Scientist: The target is U6 snRNA-associated Sm-like protein LSm5.

Target sequence: MSGPVTTDTVLPLELIDQCIGSRIHIIMKDDRELVGTLRGFDDYVNMVLVDVTEYETSSDGRRVTKLDQIILNGNNITMMVPGGEIPDA

Starting binder: SSSNPYKQLFFIEDKKGKNLIVVLDVKDVKSKEEFEKKLKKEVEKLLKKYGYSEKEAEKEAKKLVDEKVKGNKLVRSRQDVLLKYNEEQFKKNQ

Predicted structure:
């Protein structure tokens, strides 16, 4: 019996590479979320994002910060969703 | 055609300090329990690939999934939104 050969077996780094130039949604280990355009990443999955909107939730509400460019350390990333937009917005 | 919003990538560091990226397809996930089981199973598979025994992989995967899902408010909130979206899509396709 052989396993299926489908697009669903794409390696994680290959999937991230396919997002270069596209919007992505990042959830960090702290209380921040980001949506931005992925410009590139390295072998340690440190990422460069441009045209970034950062969301920070606190007891006082939700803060929104616009940033032209950021560098994310891969160790601070918890979750990534290709496509970028938050569905409930 | 339309984008596939159902791929999620989780960035996980195991107890040995190894950085893992787990890809989860959440298209047919209907509950938080199902989501956690599916993520745990994918983490287990990856840990076994990197040398964990079946029992060790199960134990470590449970710990890591609990940390990433139960221990992170934003991840839980995102999954609540996804589950509501999936429920609505499932009803439309019946």
């Amino acid at each position: 019996m052989s396993g299926p050969v489908t697009t669903d077996t794409v390696l994680p780094l290959e999937l991230i590479d396919q997002c270069i130039g596209s919007r992505i949604h990042i959830i960090m280990k702290d209380d921040r979320e980001l949506v931005g355009t992925l410009r590139g990443f390295d072998d340690y999955v440190n990422m460069v994002l441009v045209d970034v909107t950062e969301y920070e939730t606190s007891s006082d509400g939700r803060r929104v910060t616009k940033l032209d460019q950021i560098i994310l350390n891969g160790n601070n990333i918890t979750m990534m969703v290709p496509g970028g937009e938050i569905p409930d917005a | 055609s339309s984008s596939n919003p159902y791929k999620q990538l989780f960035f996980i560091e195991d107890k040995k300090g190894k950085n893992l990226i787990v890809v989860l397809d959440v298209k047919d996930v209907k509950s938080k329990e199902e989501f956690e089981k599916k993520l745990k199973k994918e983490v287990e598979k990856l840990l076994k690939k990197y040398g964990y025994s079946e029992k060790e992989a199960e134990k470590e995967a449970k710990k890591l999934v609990d940390e990433k899902v139960k221990g992170n408010k934003l991840v839980r909130s995102r999954q609540d939104v996804l589950l509501k979206y999936n429920e609505e899509q499932f009803k439309k396709n019946q």

All structures and outcomes here come from computational predictions, with no affinity measured.

What happens with Gln8→Ala and Phe11→Ile, both in the binder's first strand?

Colleague: Predicted binding is greatly reduced. Gln8 lies against target Met79, a contact alanine loses. Phe11 packs against target Val45, Ile77 and Thr78 and makes a backbone hydrogen bond with Thr78. The mutant docks differently, with Ile11 meeting target Val10, Pro12 and Leu15. Either mutation could be responsible.

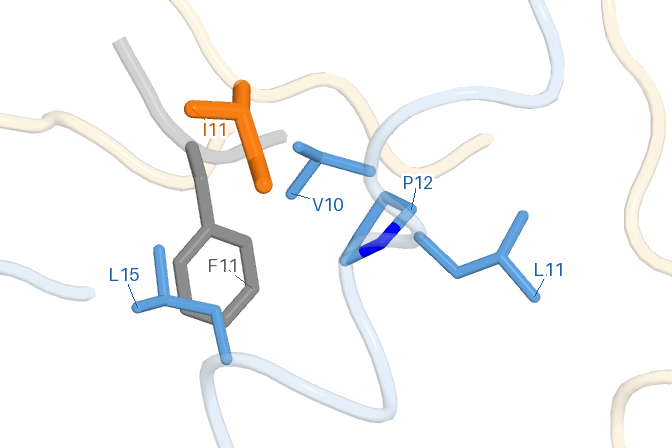
Phe11→Ile near target Val10, Pro12 and Leu15, with the old side chain gray, the new one orange and target residues blue. Dashes in these pictures mark polar contacts in a single prediction; the discussion ignores those that don't recur across predictions.

Scientist: And Phe11→Gly on its own?

Colleague: That reduces predicted binding. The binder again adopts another pose, where glycine only grazes target Val10, Pro12 and Leu15. Without the ring, the strand probably loses a hydrophobic anchor that holds its backbone beside target Thr78.

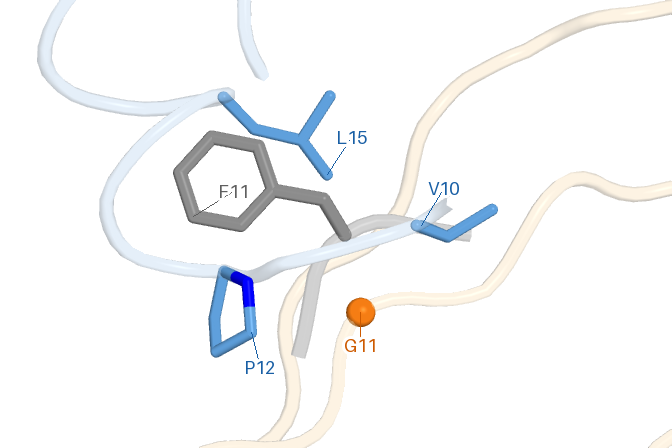
Phe11→Gly with target Val10, Pro12 and Leu15.

Scientist: What about Ile21→Lys in the second strand?

Colleague: Predicted binding is sharply reduced. Ile21 rests on target Pro12, whereas the mutant cannot be placed with confidence. A charged side chain is probably a poor match for that nonpolar surface.

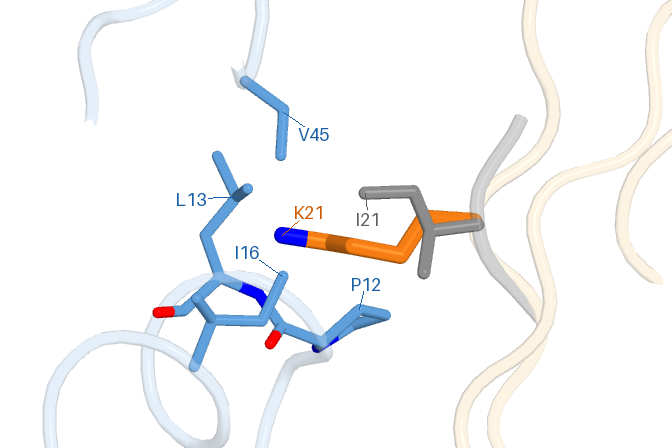
Ile21→Lys, overlaid on the earlier pose, with target Pro12, Leu13, Ile16 and Val45.

Scientist: How do Leu74→Tyr and Arg78→Gly fare in the third helix?

Colleague: Together they reduce predicted binding. Leu74 touches target Ile27, Asp31, Arg32 and Glu33; tyrosine keeps only Asp31, hydrogen bonding to its backbone. Arg78 hydrogen bonds to target His25 and lies along Ile27 and Val81, all of which glycine gives up. The pose shifts too. Glycine can also destabilize a helix, but the two effects cannot be separated.

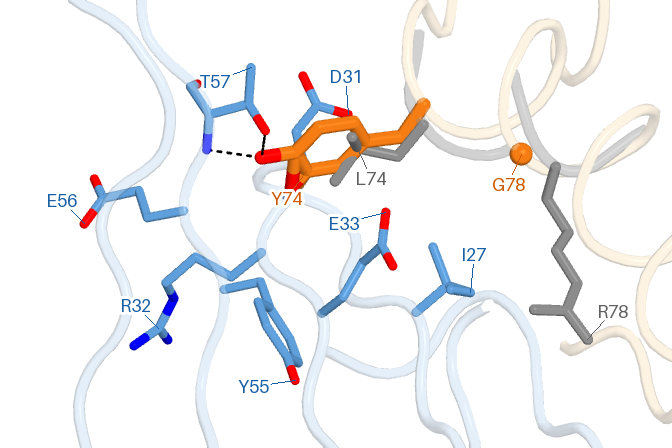
Leu74→Tyr and Arg78→Gly, with target Ile27, Asp31, Arg32 and Glu33.

Scientist: What does Ser3→Leu do in the loop at the binder's N-terminus?

Colleague: It improves predicted binding. Serine has no lasting contact, while leucine reaches target Cys19 and Pro82, probably burying nonpolar surface that was unused. Elsewhere, binder Gln8 gains contact with target Val81, and binder Lys68 hydrogen bonds to target Thr78. This mutant becomes the working design.

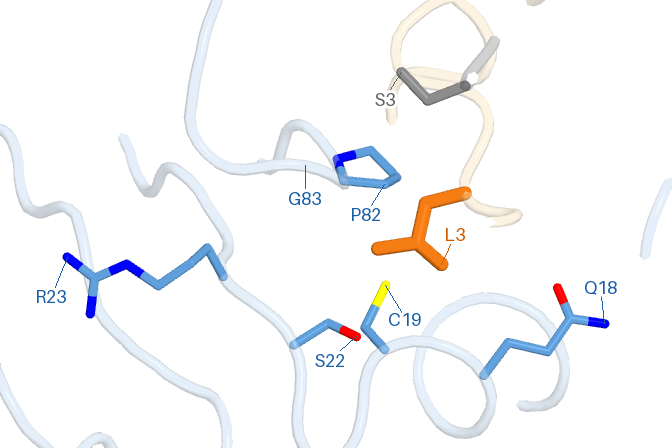
Ser3→Leu with target Gln18, Cys19 and Pro82.

Scientist: On that background, what about Phe11→Tyr?

Colleague: Predicted binding is greatly reduced. Tyrosine keeps the contacts with target Ile77 and Thr78, including the backbone bond, but leaves Val45 for Gly74 and a hydrogen bond to Asn75. The pose shifts, and binder Leu9 loses target Pro82. The added hydroxyl seems to pull the ring out of its hydrophobic seat, so a new hydrogen bond need not be a gain.

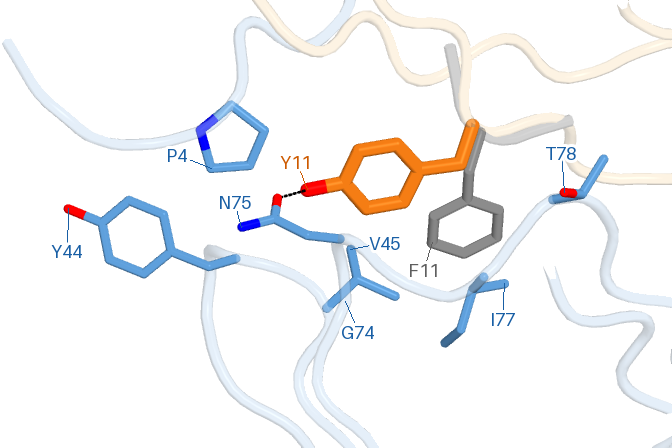
Phe11→Tyr with target Val45, Gly74, Asn75, Ile77 and Thr78.

Scientist: And Leu9→Pro in the first strand, with Leu74→Lys?

Colleague: The pair reduces predicted binding severely, leaving no reliable pose. In the working design, Leu9 nestles among target Leu15, Ile16, Met80 and Pro82 and pairs its backbone with Met80, while Leu74 meets target Ile27, Asp31 and Arg32. Proline lacks the amide hydrogen used in strand pairing, which makes it a suspect, though the lysine may contribute.

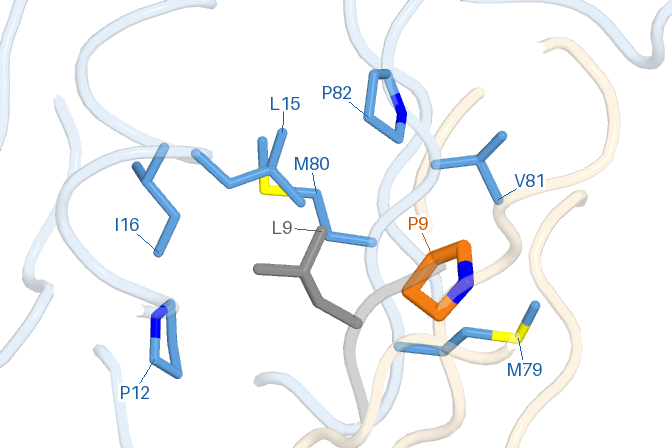
Leu9→Pro, overlaid on the earlier pose, with target Leu15, Ile16, Met80 and Pro82.

Scientist: What comes of Gln8→Leu with Leu74→Asn?

Colleague: Predicted binding is improved, and both mutations enter the working design. Leu8 touches target Met79 and Val81 as glutamine does, but offers them a nonpolar partner. Asn74 keeps target Ile27 and trades Asp31 and Arg32 for Glu33, plausibly suiting this charged area. Binder Lys73 gains a salt bridge to target Asp31, although binder Leu9 loses some packing and Lys68 loses its hydrogen bond. Neither mutation can take the credit alone.

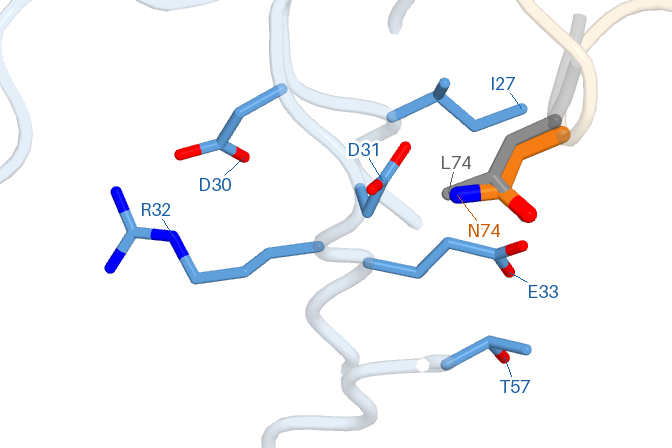
Leu74→Asn with target Ile27, Asp31, Arg32 and Glu33.

Scientist: How does Leu9→Ile compare with that?

Colleague: Predicted binding is much reduced. Leu9 now contacts target Ile16 and Pro82 and still makes the backbone bond to Met80. Isoleucine loses all three in a shifted pose, just brushing target Leu13 and Val45. The two residues are isomers, so shape probably matters: isoleucine branches closer to the backbone.

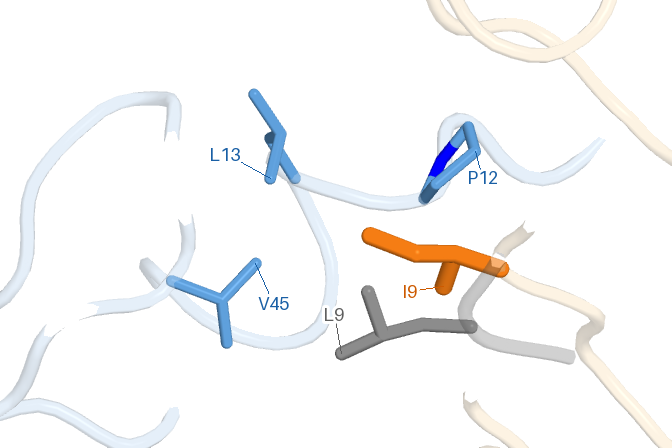
Leu9→Ile with target Pro12, Leu13 and Val45.

Scientist: Further along that strand, what about Glu13→Gln?

Colleague: Predicted binding is essentially unchanged. Glutamate only skims target Lys29, and glutamine only skims target Ser2, so the negative charge appears dispensable. The working design keeps Glu13.

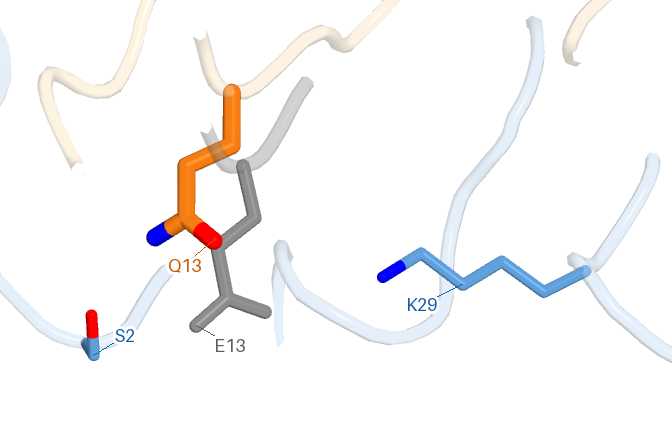
Glu13→Gln with target Ser2 and Lys29.

Scientist: And Leu3→Asp, together with Leu82→Trp in the third helix?

Colleague: This mutant has reduced predicted binding. Leu3 lies against target Gln18, Cys19 and Pro82, and aspartate holds none of them. Trp82 touches target Ile86 just as leucine does. Losing the Leu3 contacts would fit the earlier gain from introducing that leucine, but an effect of tryptophan cannot be excluded.

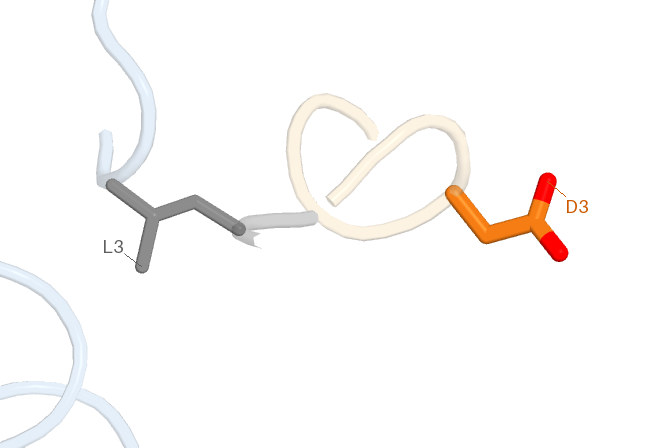
Leu3→Asp, with no target residue near enough to be drawn.

Scientist: What about Lys73→Pro and Val81→Lys, both in the binder's third helix?

Colleague: They leave predicted binding about the same and are not kept. Proline gives up Lys73's salt bridge to target Asp31 and its hydrogen bond to the backbone of target Thr57. Binder Val81 hardly reaches target Ile86, and lysine there finds no steady partner. The lost bonds may be worth little, or new contacts from binder Leu46 and Lys49 to target Asp8 may compensate.

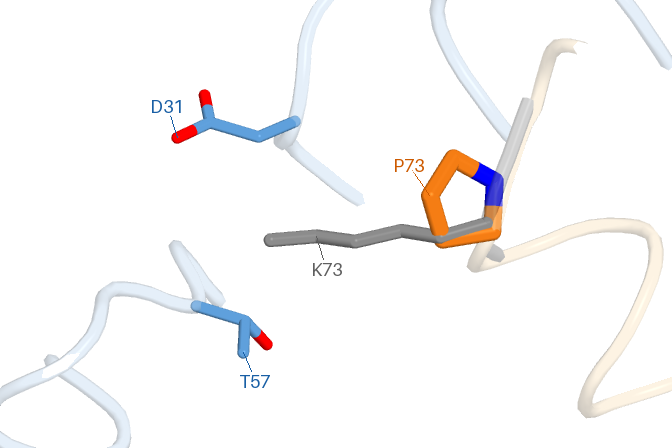
Lys73→Pro with target Asp31 and Thr57.

Scientist: Back in the N-terminal loop, what does Pro5→Trp do?

Colleague: Predicted binding is effectively unchanged, so proline stays. It has glancing contacts with target Val81, Pro82, Glu85 and Pro87, while tryptophan settles against Pro87. That loop near the target's end may be too mobile to reward a large ring.

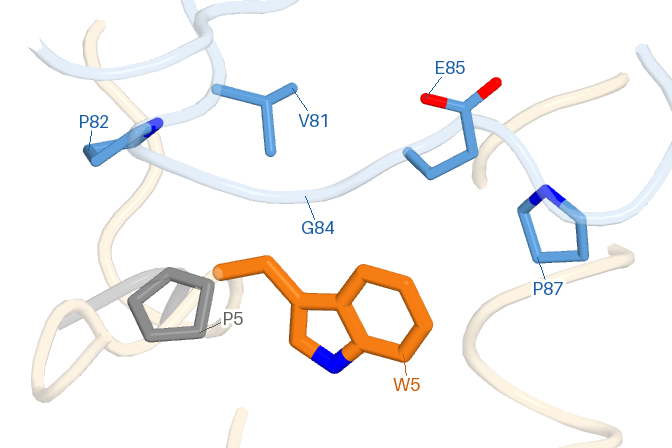
Pro5→Trp with target Val81, Pro82, Glu85 and Pro87.

Scientist: And next door, Tyr6→Val?

Colleague: Here predicted binding is reduced. Tyrosine only grazes target Pro87, and valine actually gains packing against target Ile86. However, binder Leu3 loses target Gln18, Cys19 and Pro82. Tyr6 may therefore help indirectly, by positioning the loop that carries Leu3.

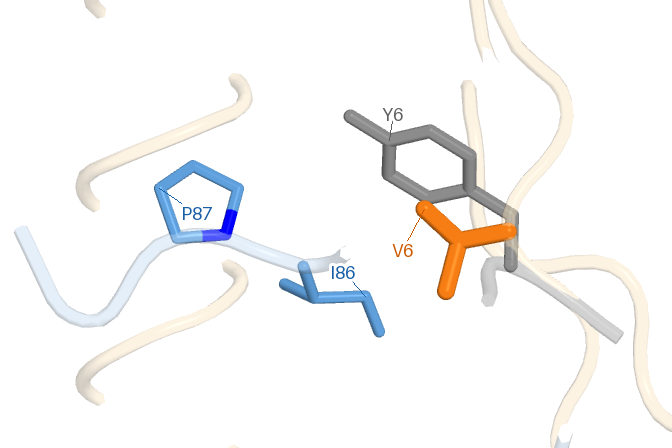
Tyr6→Val with target Ile86 and Pro87.

Scientist: How about Leu9→Tyr with Arg78→His?

Colleague: A large reduction in predicted binding follows. The binder docks differently, with Tyr9 against target Val45 and Met80, having lost Ile16, Pro82 and the backbone bond. His78 keeps none of arginine's contacts with target His25, Met79 and Val81. Tyrosine may be too bulky and histidine too short, but their shares are unknown.

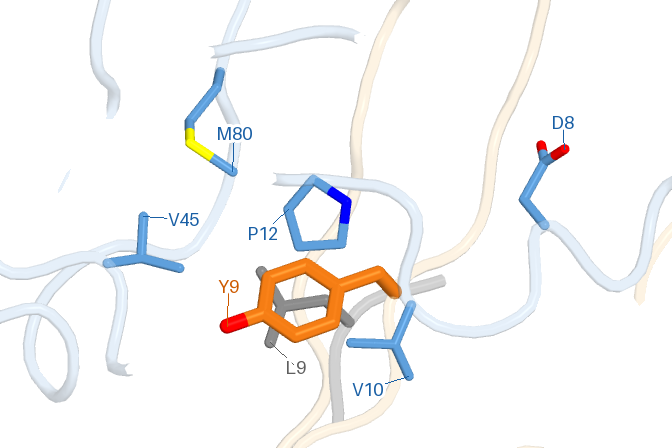
Leu9→Tyr with target Pro12, Val45 and Met80.

Scientist: What happens with Lys7→Arg at the start of the first strand?

Colleague: Predicted binding is strongly reduced. Lysine is only just in reach of target Leu15 and Pro82. Arginine hydrogen bonds to the backbone of target Tyr44 and Gly74 in a different pose. Its extra hydrogen-bond donors may favor that arrangement, though the contacts don't explain the size of the loss.

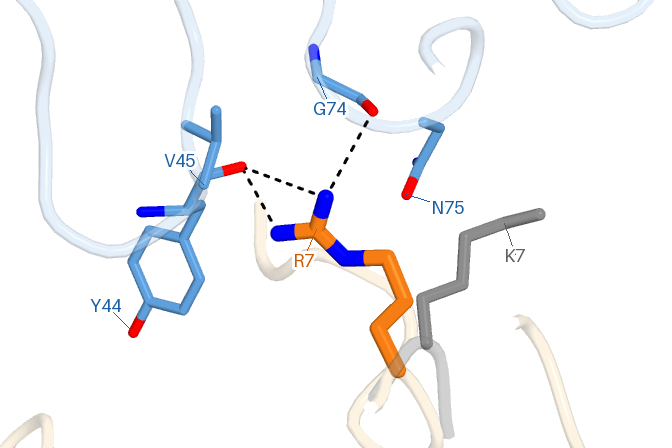
Lys7→Arg with target Tyr44, Val45, Gly74 and Asn75.

Scientist: And Glu13→Lys?

Colleague: That also reduces predicted binding greatly. The faint contact with target Lys29 disappears, lysine finds no stable partner, and the pose changes. Since neutral glutamine is tolerated, the trouble may be added positive charge near target Lys29, which already has binder Lys68 close by.

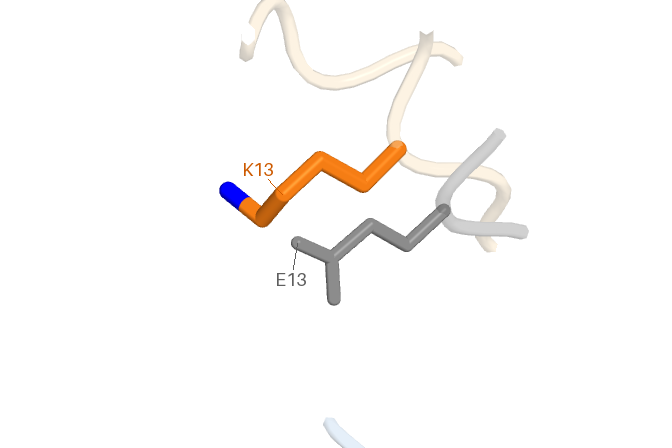
Glu13→Lys, with no target residue within drawing range.

Scientist: What about Lys73→Gln with Leu82→His?

Colleague: Predicted binding is about unchanged, and neither is adopted. Glutamine replaces the salt bridge to target Asp31 with a hydrogen bond and lets go of target Thr57. Histidine maintains leucine's contact with target Ile86. Both positions appear fairly tolerant.

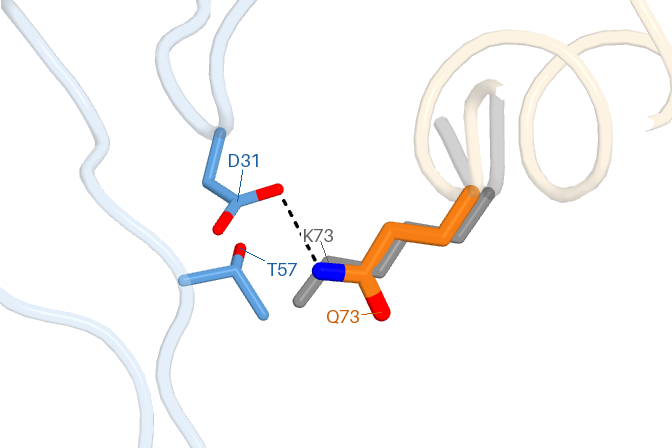
Lys73→Gln with target Asp31 and Thr57.

Scientist: Which design comes out best overall?

Colleague: The working design with Ser3→Leu, Gln8→Leu and Leu74→Asn. Its predicted binding is greatly improved over the start, and its interface is modelled with confidence.

Final sequence: SSLNPYKLLFFIEDKKGKNLIVVLDVKDVKSKEEFEKKLKKEVEKLLKKYGYSEKEAEKEAKKLVDEKVKGNKNVRSRQDVLLKYNEEQFKKNQ

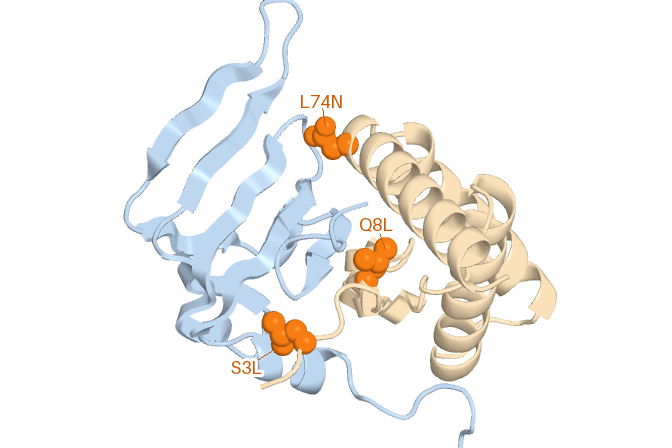
The final complex, with the target pale blue, the binder pale orange and side chains that differ from the start as orange spheres.

Scientist: So what does this target want from a binder?

Colleague: The predictions favor a strand that pairs with the backbone of target Thr78 and Met80, anchored by hydrophobic side chains of the right shape. That means leucine at binder position 9, against target Ile16 and Pro82, and phenylalanine at 11, against target Val45 and Ile77. Even close relatives, Ile9 and Tyr11, fare badly.

Around that core, they favor nonpolar binder residues at 21, on target Pro12, and at 3, by target Cys19 and Pro82, with Tyr6 apparently supporting the loop. Binder Leu8 and Asn74 are favored as a pair. Binder Arg78, reaching target His25, is worth keeping, although it is only ever changed alongside another residue.

Binder positions 5, 73, 81 and 82 look more forgiving. The predictions argue against lysine at 13 or 21, arginine at 7, and new contacts that come at the cost of the paired strand's position.